A Nanobody on HypA, One Substitution at a Time

The target is the hydrogenase maturation factor HypA from Chloroflexota, and the sequence shown may be only one of its domains.

Target sequence: MALARNIIDIAVAAAEKEKADRIIGVNVVVGELRGIIPAQLIFCFGLMSENTLAAGAHLNLETRPLLGRCRTCQEDFAVKDYMYVCPRCEGQDIEIVSGTELRVRDIEVE

The binder is a nanobody, numbered straight along its chain, and this is the first parent sequence: QVQLVESGGGLVQVGGSLRLSCVVSGSVRISGFMGWYRQAPGKRREMVADIDFLGNAEYAGSVKGRFTISRDNAKKTSYLQMNNVKPEDTGVYYCRLDRGEDYWGQGTQVTVSS

In silico complex, binder last:
Amino acid sequence: MALARNIIDIAVAAAEKEKADRIIGVNVVVGELRGIIPAQLIFCFGLMSENTLAAGAHLNLETRPLLGRCRTCQEDFAVKDYMYVCPRCEGQDIEIVSGTELRVRDIEVE
Amino acid sequence: QVQLVESGGGLVQVGGSLRLSCVVSGSVRISGFMGWYRQAPGKRREMVADIDFLGNAEYAGSVKGRFTISRDNAKKTSYLQMNNVKPEDTGVYYCRLDRGEDYWGQGTQVTVSS
């Protein structure tokens, strides 16, 4: 999977820059809107990390909820069932403020 | 324990510049995201800038091109360079460290006057 390869490439580049011997963990933040299946990503990461500095590394996924902000009310709310409607004023001018993340937060090395 | 201390806040004229610093103390290696948030009176705290452990930065649209975030991992410090400031930049600026656990500073006041 292209996503697992991208995570590995980022982690390996960071580890090489610090001249680490190997990567033991990779911590990734994933937004709910990304629709990622954790078990599938973890499995692909394990396969694709073989013969890299990340071989045997644990992939930790932290999910972030899908949150909207009503631009009229300036209120944050949890978006349910992809309904981008403010629960206070029923306005539809909604900014997504959480849930689109896909970022490597850090790595653990030895 | 881990403590975040902001400095560099104060009064600045419209169009001027100000540099904020955030020093992380305690027995902790600097990893994860470092960020700057701000809160104007009566408004919610909003993200201003965020920088990952590799130095890749993200900015709120309202400050892009005017503000620059950076970090010095050896000094456990992040910086927010604020250029061409506007009255809407007034507020309390908070430093954040996200290592899976969230750490916040106490805040530093920035006031933009004409």

Every structure and every outcome in this talk is a model's prediction; none of it has been measured at the bench.

Step one is Asn56Trp, a single substitution in the binder's CDR2. Computed binding goes down sharply, and the parent sequence stays as it is. Asn56 makes only light contact with the target's Arg103. With Trp56 in its place, the model no longer settles on a confident way to dock the two proteins. A likely reason is size: Trp is far bulkier than Asn, and may not fit where the original residue only grazes the surface.

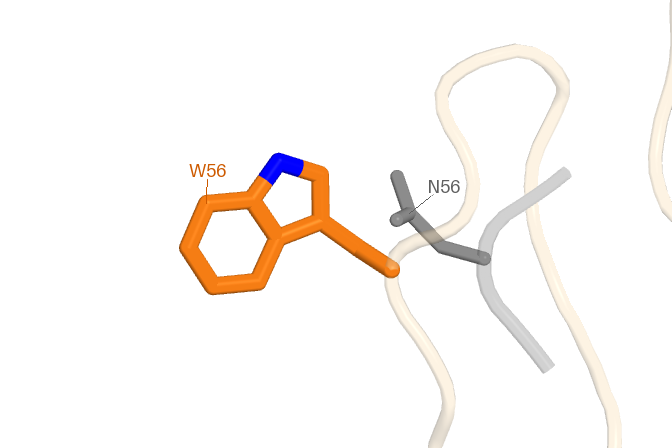
Close-up of Asn56Trp, with the old side chain in gray and the new one in orange; no target residue, which would be blue, is close enough to be drawn. Only one of the repeated predictions is pictured each time, with dashes for its possible hydrogen bonds; the text counts only contacts that most of the models share.

Step two moves to another CDR2 residue, with Asp50Ile. This is predicted to impair binding badly, so Asp50 stays. In the parent sequence, Asp50 forms a salt bridge with the target's Arg103, a negative side chain meeting a positive one. Ile50 has no charge to offer that arginine, which probably explains much of the loss. No confident placement remains once it is there.

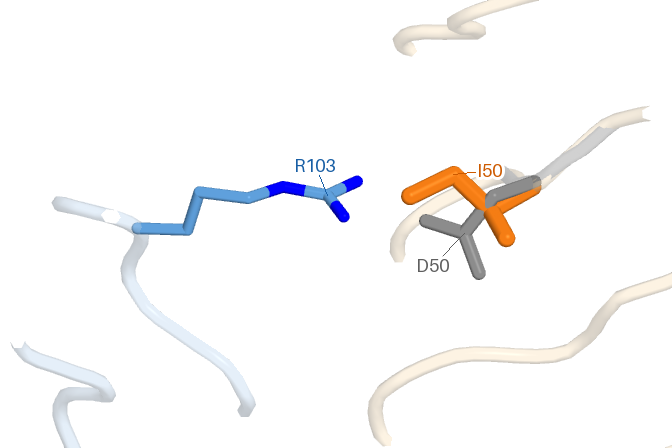
Close-up of Asp50Ile laid onto the earlier design's pose, with the target's Arg103.

Step three combines three substitutions: Leu54Asn in CDR2, and Asp98Glu and Gly100Leu in CDR3. Together they are expected to give a much weaker binder, and none is carried forward. Before the change, Leu54 rests against the target's Ala14, Asp98 pairs with Arg64 while sitting near the like-charged Glu62, and Gly100 lightly touches Glu62 and Arg105. Afterward the predicted interface is no longer reliable. Asn54 is polar where Leu54 was greasy, which may hurt, but the three changes cannot be separated here.

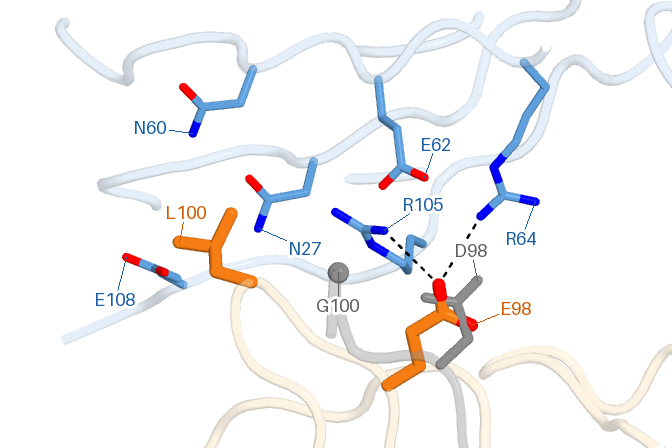
Close-up of Asp98Glu and Gly100Leu, with the target's Asn27, Asn60, Glu62, Arg64, Arg105 and Glu108.

Step four pairs Glu58Arg in CDR2 with Asp98Glu in CDR3. Predicted affinity is higher, and both substitutions enter the parent sequence. Glu58 had a salt bridge with the target's Arg103. Arg58 gives that up and sits near two like charges, Arg64 and Arg103, yet it gains a salt bridge with Glu101 and lies against Arg103. Glu98 keeps the pairing with Arg64 and now also contacts Arg105, perhaps because its side chain is slightly longer. Elsewhere, the binder's Arg29 pairs with Glu18 and its Glu46 with Arg69, while Phe53 loses its contact with Ile107. Which substitution matters more is unresolved, but Glu98 is evidently tolerated in this setting.

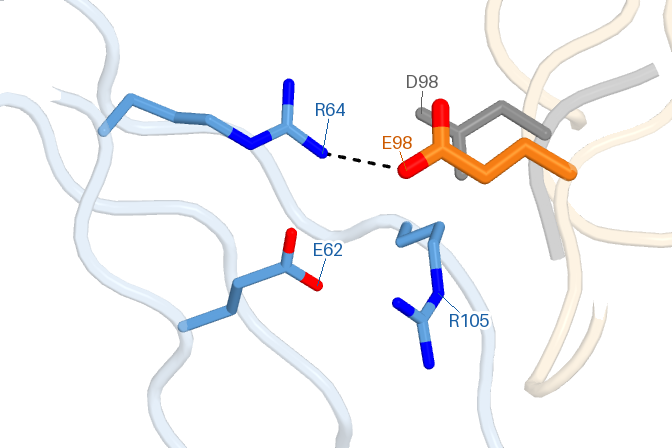
Close-up of Asp98Glu, with the target's Glu62, Arg64 and Arg105.

Step five brings Phe33Glu in CDR1, Arg58Glu in CDR2 and Arg99His in CDR3. Computed binding drops by a wide margin, and the parent sequence is kept. Phe33 lies across the target's Val29, Arg103, Val104 and Arg105; Arg58 holds its salt bridge with Glu101; Arg99 only brushes Arg105 and Asp106. With all three replaced, there is no dependable docked arrangement to read. Glu58 is simply the original residue, which the starting design accommodated, so suspicion falls more on the other two. Glu33 puts a charge where a broad non-polar ring had been.

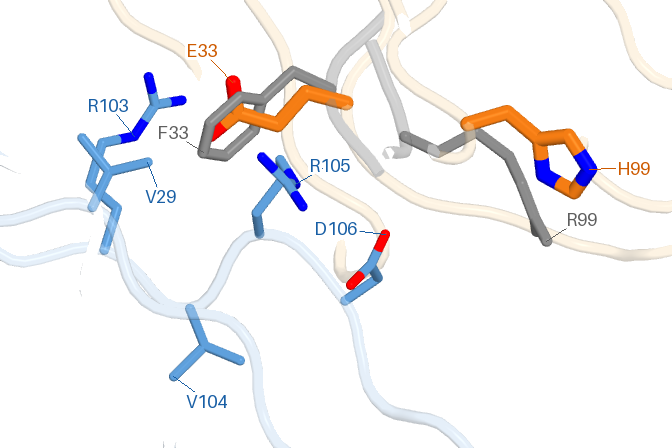
Close-up of Phe33Glu and Arg99His laid onto the earlier design's pose, with the target's Val29, Arg103, Val104, Arg105 and Asp106.

Step six returns to the same CDR1 position with Phe33Leu, together with Arg99Trp in CDR3. The pair is predicted to impair binding severely, and neither is kept. Leu33 is still non-polar, but it lacks the flat aromatic ring that Phe33 spreads over the target's Val29, Arg103, Val104 and Arg105. That may be part of the problem. Trp99 is also a large intrusion where Arg99 made only slight contact, and the model, unsure of the whole complex, cannot tell us which one does the damage.

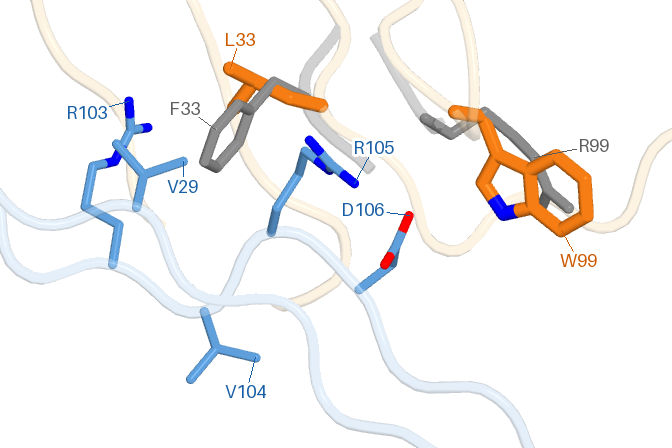
Close-up of Phe33Leu and Arg99Trp laid onto the earlier design's pose, with the target's Val29, Arg103, Val104, Arg105 and Asp106.

Step seven is Phe33Val in CDR1 with Gly100Tyr in CDR3. Again the result is expected to be a far weaker binder, and the parent sequence stands. Val33 is non-polar like Phe33 but much smaller, so it can probably cover less of the patch formed by the target's Val29, Arg103, Val104 and Arg105. Gly100, which barely meets Arg105, becomes a bulky Tyr at the same time. The two effects remain tangled, and confidence in the docking is lost.

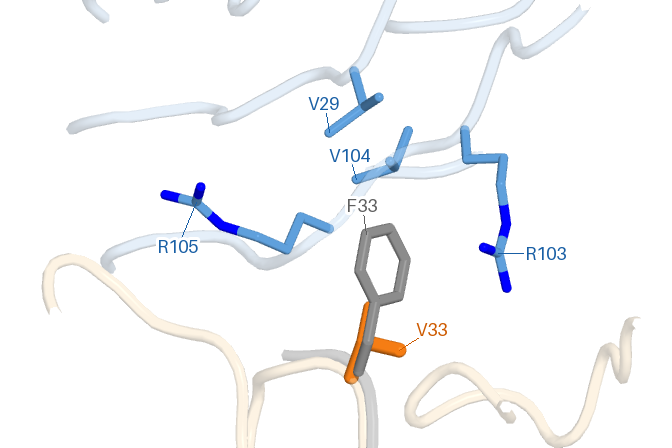
Close-up of Phe33Val laid onto the earlier design's pose, with the target's Val29, Arg103, Val104 and Arg105.

Step eight is one substitution in CDR1, Ser31Gln. Computed binding goes up, and Gln31 joins the parent sequence. Ser31 had just a glancing contact with the target's Asp106. Gln31 lies against Asp106, hydrogen-bonds to Glu18, and hydrogen-bonds through its side chain to the backbone of Ile107. The plain inference is reach: Gln is longer than Ser and still polar. Nearby, the binder's Leu54 gains contact with the target's Ile10, while Phe53 gives up its contact with Asp106.

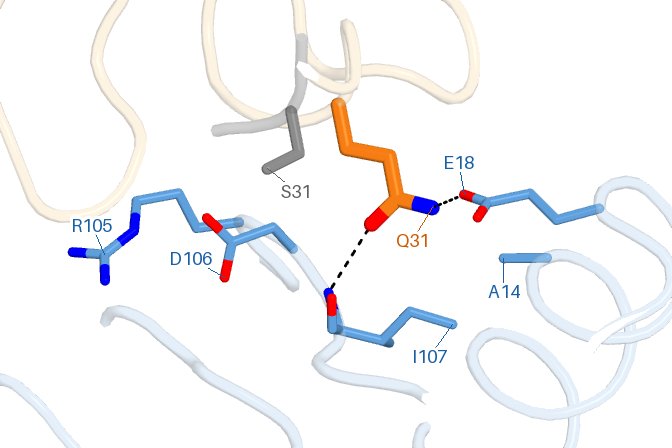
Close-up of Ser31Gln, with the target's Ala14, Glu18, Arg105, Asp106 and Ile107.

Step nine combines Ile30Thr in CDR1, Ile51Thr in CDR2 and Arg99Leu in CDR3. The trio is predicted to improve binding, and all three are carried forward. Position 30 has no steady contact with the target before or after, and position 51 touches Arg103 only lightly in both versions. The clearest local change is at position 99, where Leu99 now rests against the target's Asp106. The binder's Arg29 also trades its salt bridge with Glu18 for one with Asp106. These contacts do not show how the credit divides among the three.

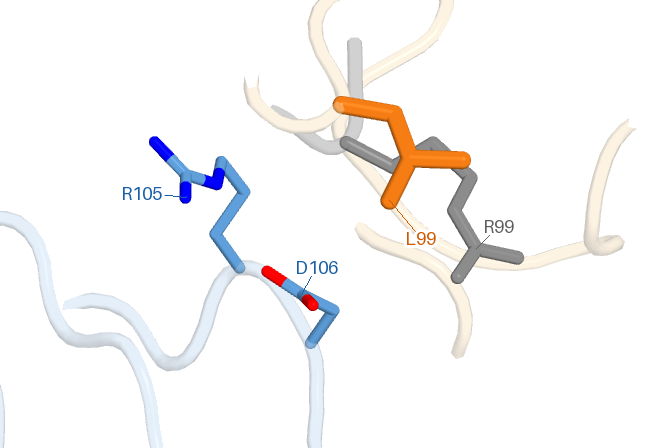
Close-up of Arg99Leu, with the target's Arg105 and Asp106.

Step ten tests that same Arg29 in CDR1, with Arg29Asp alone. Predicted affinity is much lower, and Arg29 remains. In the parent sequence, Arg29 has its salt bridge with the target's Asp106 and a side-chain hydrogen bond to the backbone of Ile107. Asp29 reverses the charge, so two negative groups would face each other, and repulsion is a reasonable explanation. The predicted complex loses its definition.

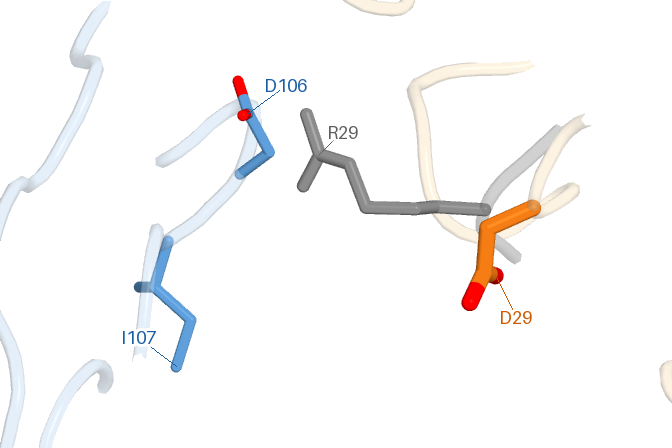
Close-up of Arg29Asp laid onto the earlier design's pose, with the target's Asp106 and Ile107.

Step eleven has Arg29Asp once more, now with Thr51Val and Phe53Trp in CDR2. Computed binding falls steeply, and the parent sequence is unchanged. Arg29Asp has already proved damaging by itself in the model, so it is enough to account for this result. Thr51 grazes the target's Arg103, and Phe53 covers parts of Ala14, Val104 and Arg105, but the step says little about Val51 or Trp53 in their own right.

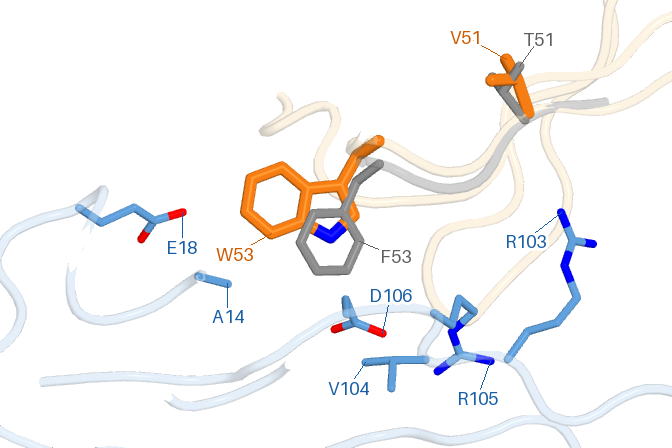
Close-up of Phe53Trp and Thr51Val laid onto the earlier design's pose, with the target's Ala14, Glu18, Arg103, Val104, Arg105 and Asp106.

Step twelve is Asp52Ser, a single substitution in CDR2. It is expected to make a much weaker binder and is not kept. Asp52 only lightly touches the target's Arg103 and Val104, and Ser52 still touches Arg103. The larger changes are in CDR1: Arg29 loses both its salt bridge with Asp106 and its hydrogen bond to Ile107, and Gln31 loses its own bond to Ile107. The backbone of the binder's Asn56 gains a hydrogen bond to Arg103, which does not make up for this. Losing a negative charge near Arg103 may contribute, though the local contacts alone do not explain so large a drop.

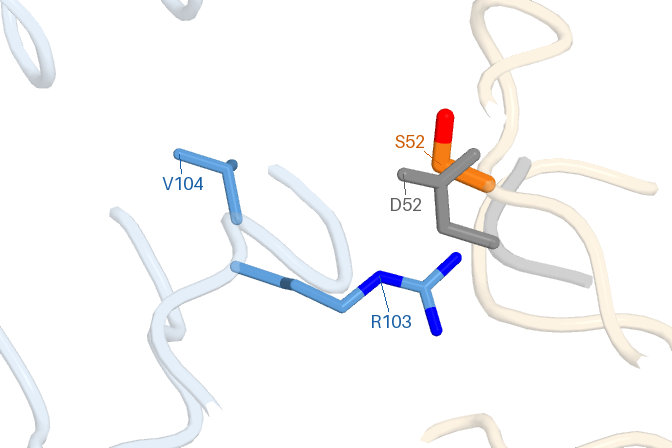
Close-up of Asp52Ser, with the target's Arg103 and Val104.

Step thirteen pairs Asp50Asn with Leu54Tyr, both in CDR2. The combination is predicted to impair binding heavily, and both original residues stay. Asn50 is close to Asp50 in size but carries no charge, so it cannot keep the salt bridge with the target's Arg103. Leu54, resting on Ile10, gives way to a larger and more polar Tyr, which could add to the trouble. No trustworthy interface is left to apportion the blame.

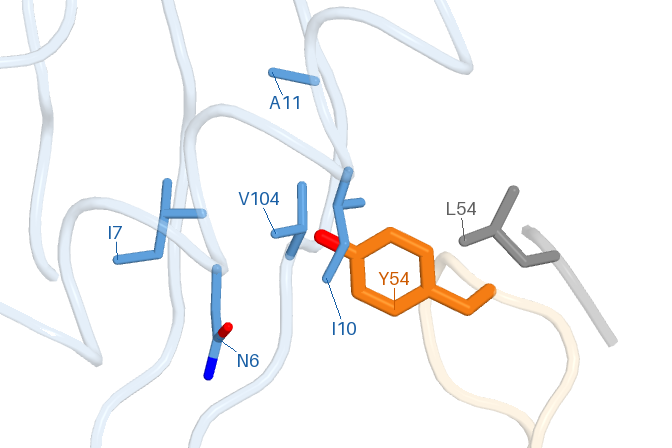
Close-up of Leu54Tyr laid onto the earlier design's pose, with the target's Asn6, Ile7, Ile10, Ala11 and Val104.

Step fourteen brings Phe33His in CDR1, Asp50Arg in CDR2 and Gly100Ser in CDR3. Predicted affinity is far lower, and the parent sequence holds. Arg50 would set a positive charge against the target's Arg103, where Asp50 had offered a negative one; that reversal is a likely contributor. His33 keeps an aromatic ring, but a smaller and more polar one than Phe33. Ser100 replaces a glycine that barely touches Arg105. With the docking uncertain, their shares cannot be told apart.

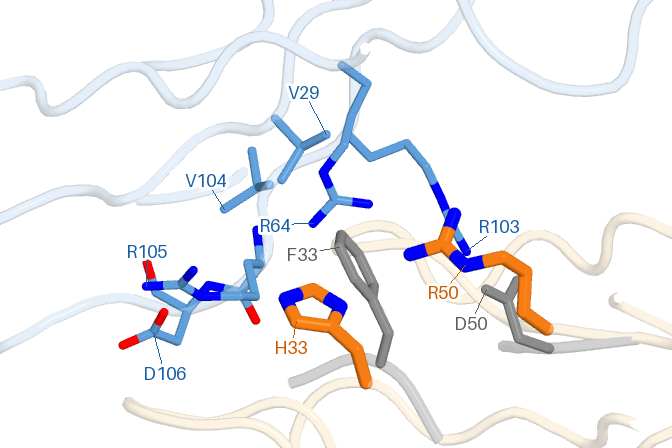
Close-up of Phe33His and Asp50Arg laid onto the earlier design's pose, with the target's Val29, Arg64, Arg103, Val104, Arg105 and Asp106.

Step fifteen combines Leu54Val in CDR2 with Glu98Tyr and Leu99Phe in CDR3. Computed binding goes down by a large amount, and none of the three is adopted. Glu98 has a salt bridge with the target's Arg64, which an uncharged Tyr cannot supply, and that is a plausible weakness. Val54 is a little smaller than the Leu that meets Ile10, and Phe99 is bulkier than the Leu beside Asp106. The model gives no firm placement for any of them.

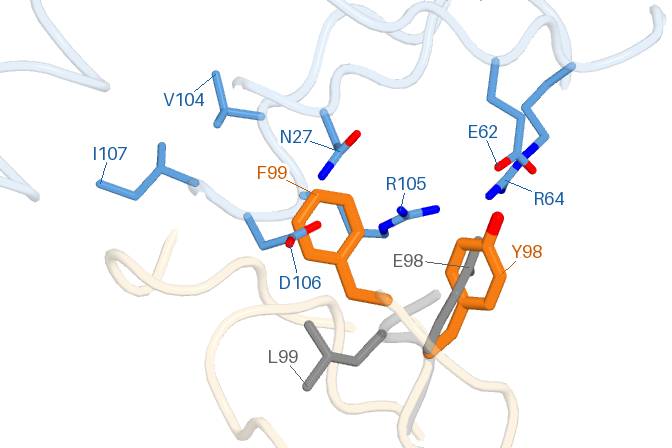
Close-up of Glu98Tyr and Leu99Phe laid onto the earlier design's pose, with the target's Asn27, Glu62, Arg64, Val104, Arg105, Asp106 and Ile107.

Step sixteen is Phe33Ile in CDR1 with Asp50His in CDR2. This is expected to be a much weaker binder, and the parent sequence is retained. His50 cannot provide the negative charge that Asp50 presents to the target's Arg103, so the salt bridge is probably lost. Ile33, non-polar but without a ring, replaces the Phe that spans Val29, Arg103, Val104 and Arg105. Either change could matter, and the predicted pose is too uncertain to choose.

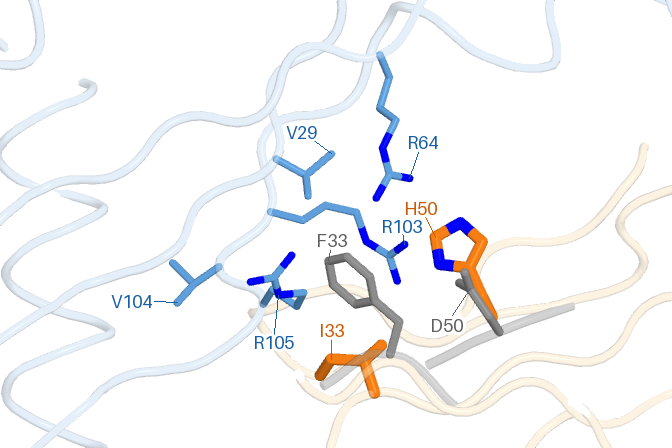
Close-up of Phe33Ile and Asp50His laid onto the earlier design's pose, with the target's Val29, Arg64, Arg103, Val104 and Arg105.

Step seventeen pairs Asp50Glu with Leu54Trp, both in CDR2. Together they are predicted to impair binding strongly, and neither is carried forward. Glu50 keeps the negative charge that faces the target's Arg103, so charge alone does not explain this result. Glu is longer than Asp, and Trp54 is much bulkier than the Leu resting on Ile10. Poor fit at one or both positions is the natural guess, but the contacts cannot confirm it, since confidence in the complex is gone.

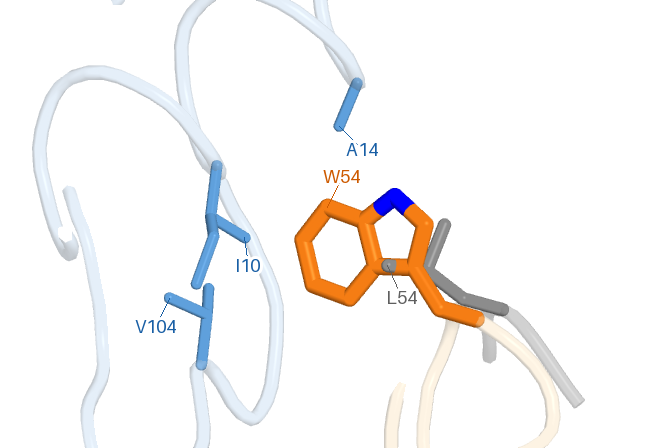
Close-up of Leu54Trp, with the target's Ile10, Ala14 and Val104.

The best design overall is therefore the parent sequence established at step nine. It carries Ile30Thr, Ser31Gln, Ile51Thr, Glu58Arg, Asp98Glu and Arg99Leu, and is predicted to bind far more strongly than the starting design: QVQLVESGGGLVQVGGSLRLSCVVSGSVRTQGFMGWYRQAPGKRREMVADTDFLGNARYAGSVKGRFTISRDNAKKTSYLQMNNVKPEDTGVYYCRLELGEDYWGQGTQVTVSS

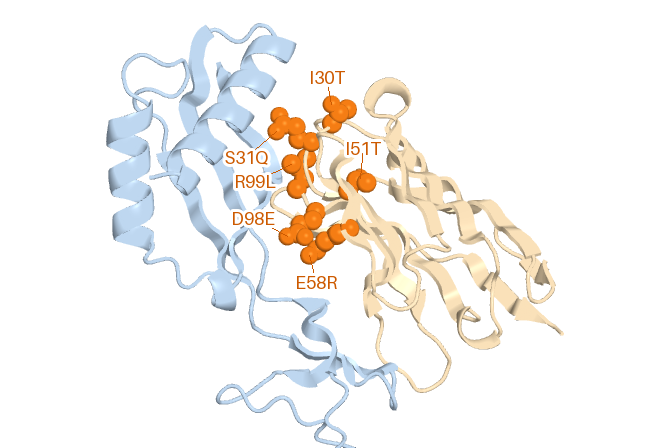
The whole final complex, with the target in pale blue, the binder in pale orange, and the side chains that differ from the start as orange spheres.

So what does this target seem to want from a binder? The predictions favor matching its charges first. In CDR1, position 29 calls for a positive side chain facing the target's Asp106; reversing that charge is harmful even as a lone change. In CDR2, position 50 favors Asp opposite Arg103. Ile fails there alone, and Asn, Arg, His and even Glu fail in combinations, so charge appears necessary, while the need for Asp's shorter length is only suspected. Asp52 also looks worth keeping, despite its light contact.

At position 31, a longer polar side chain such as Gln is favored, since it can reach Glu18, Asp106 and the backbone of Ile107. At position 58, Arg can pair with Glu101, and at position 98, Glu can pair with Arg64; those two arrive together, so their separate value is open.

The greasy contacts need shape as well. Phe33 appears in every successful design, and Glu, Leu, Val, His and Ile all accompany large predicted losses, though always alongside other changes. Leu54 shows the same pattern against Asn, Tyr, Val and Trp, with the same caution. Leu99 is favored as part of its group.

Finally, the predictions advise against placing a bulky Trp at position 56, and suggest care with Gly100, where Leu, Tyr and Ser appear only in failing combinations. A light contact, it seems, is not an invitation to fill the space.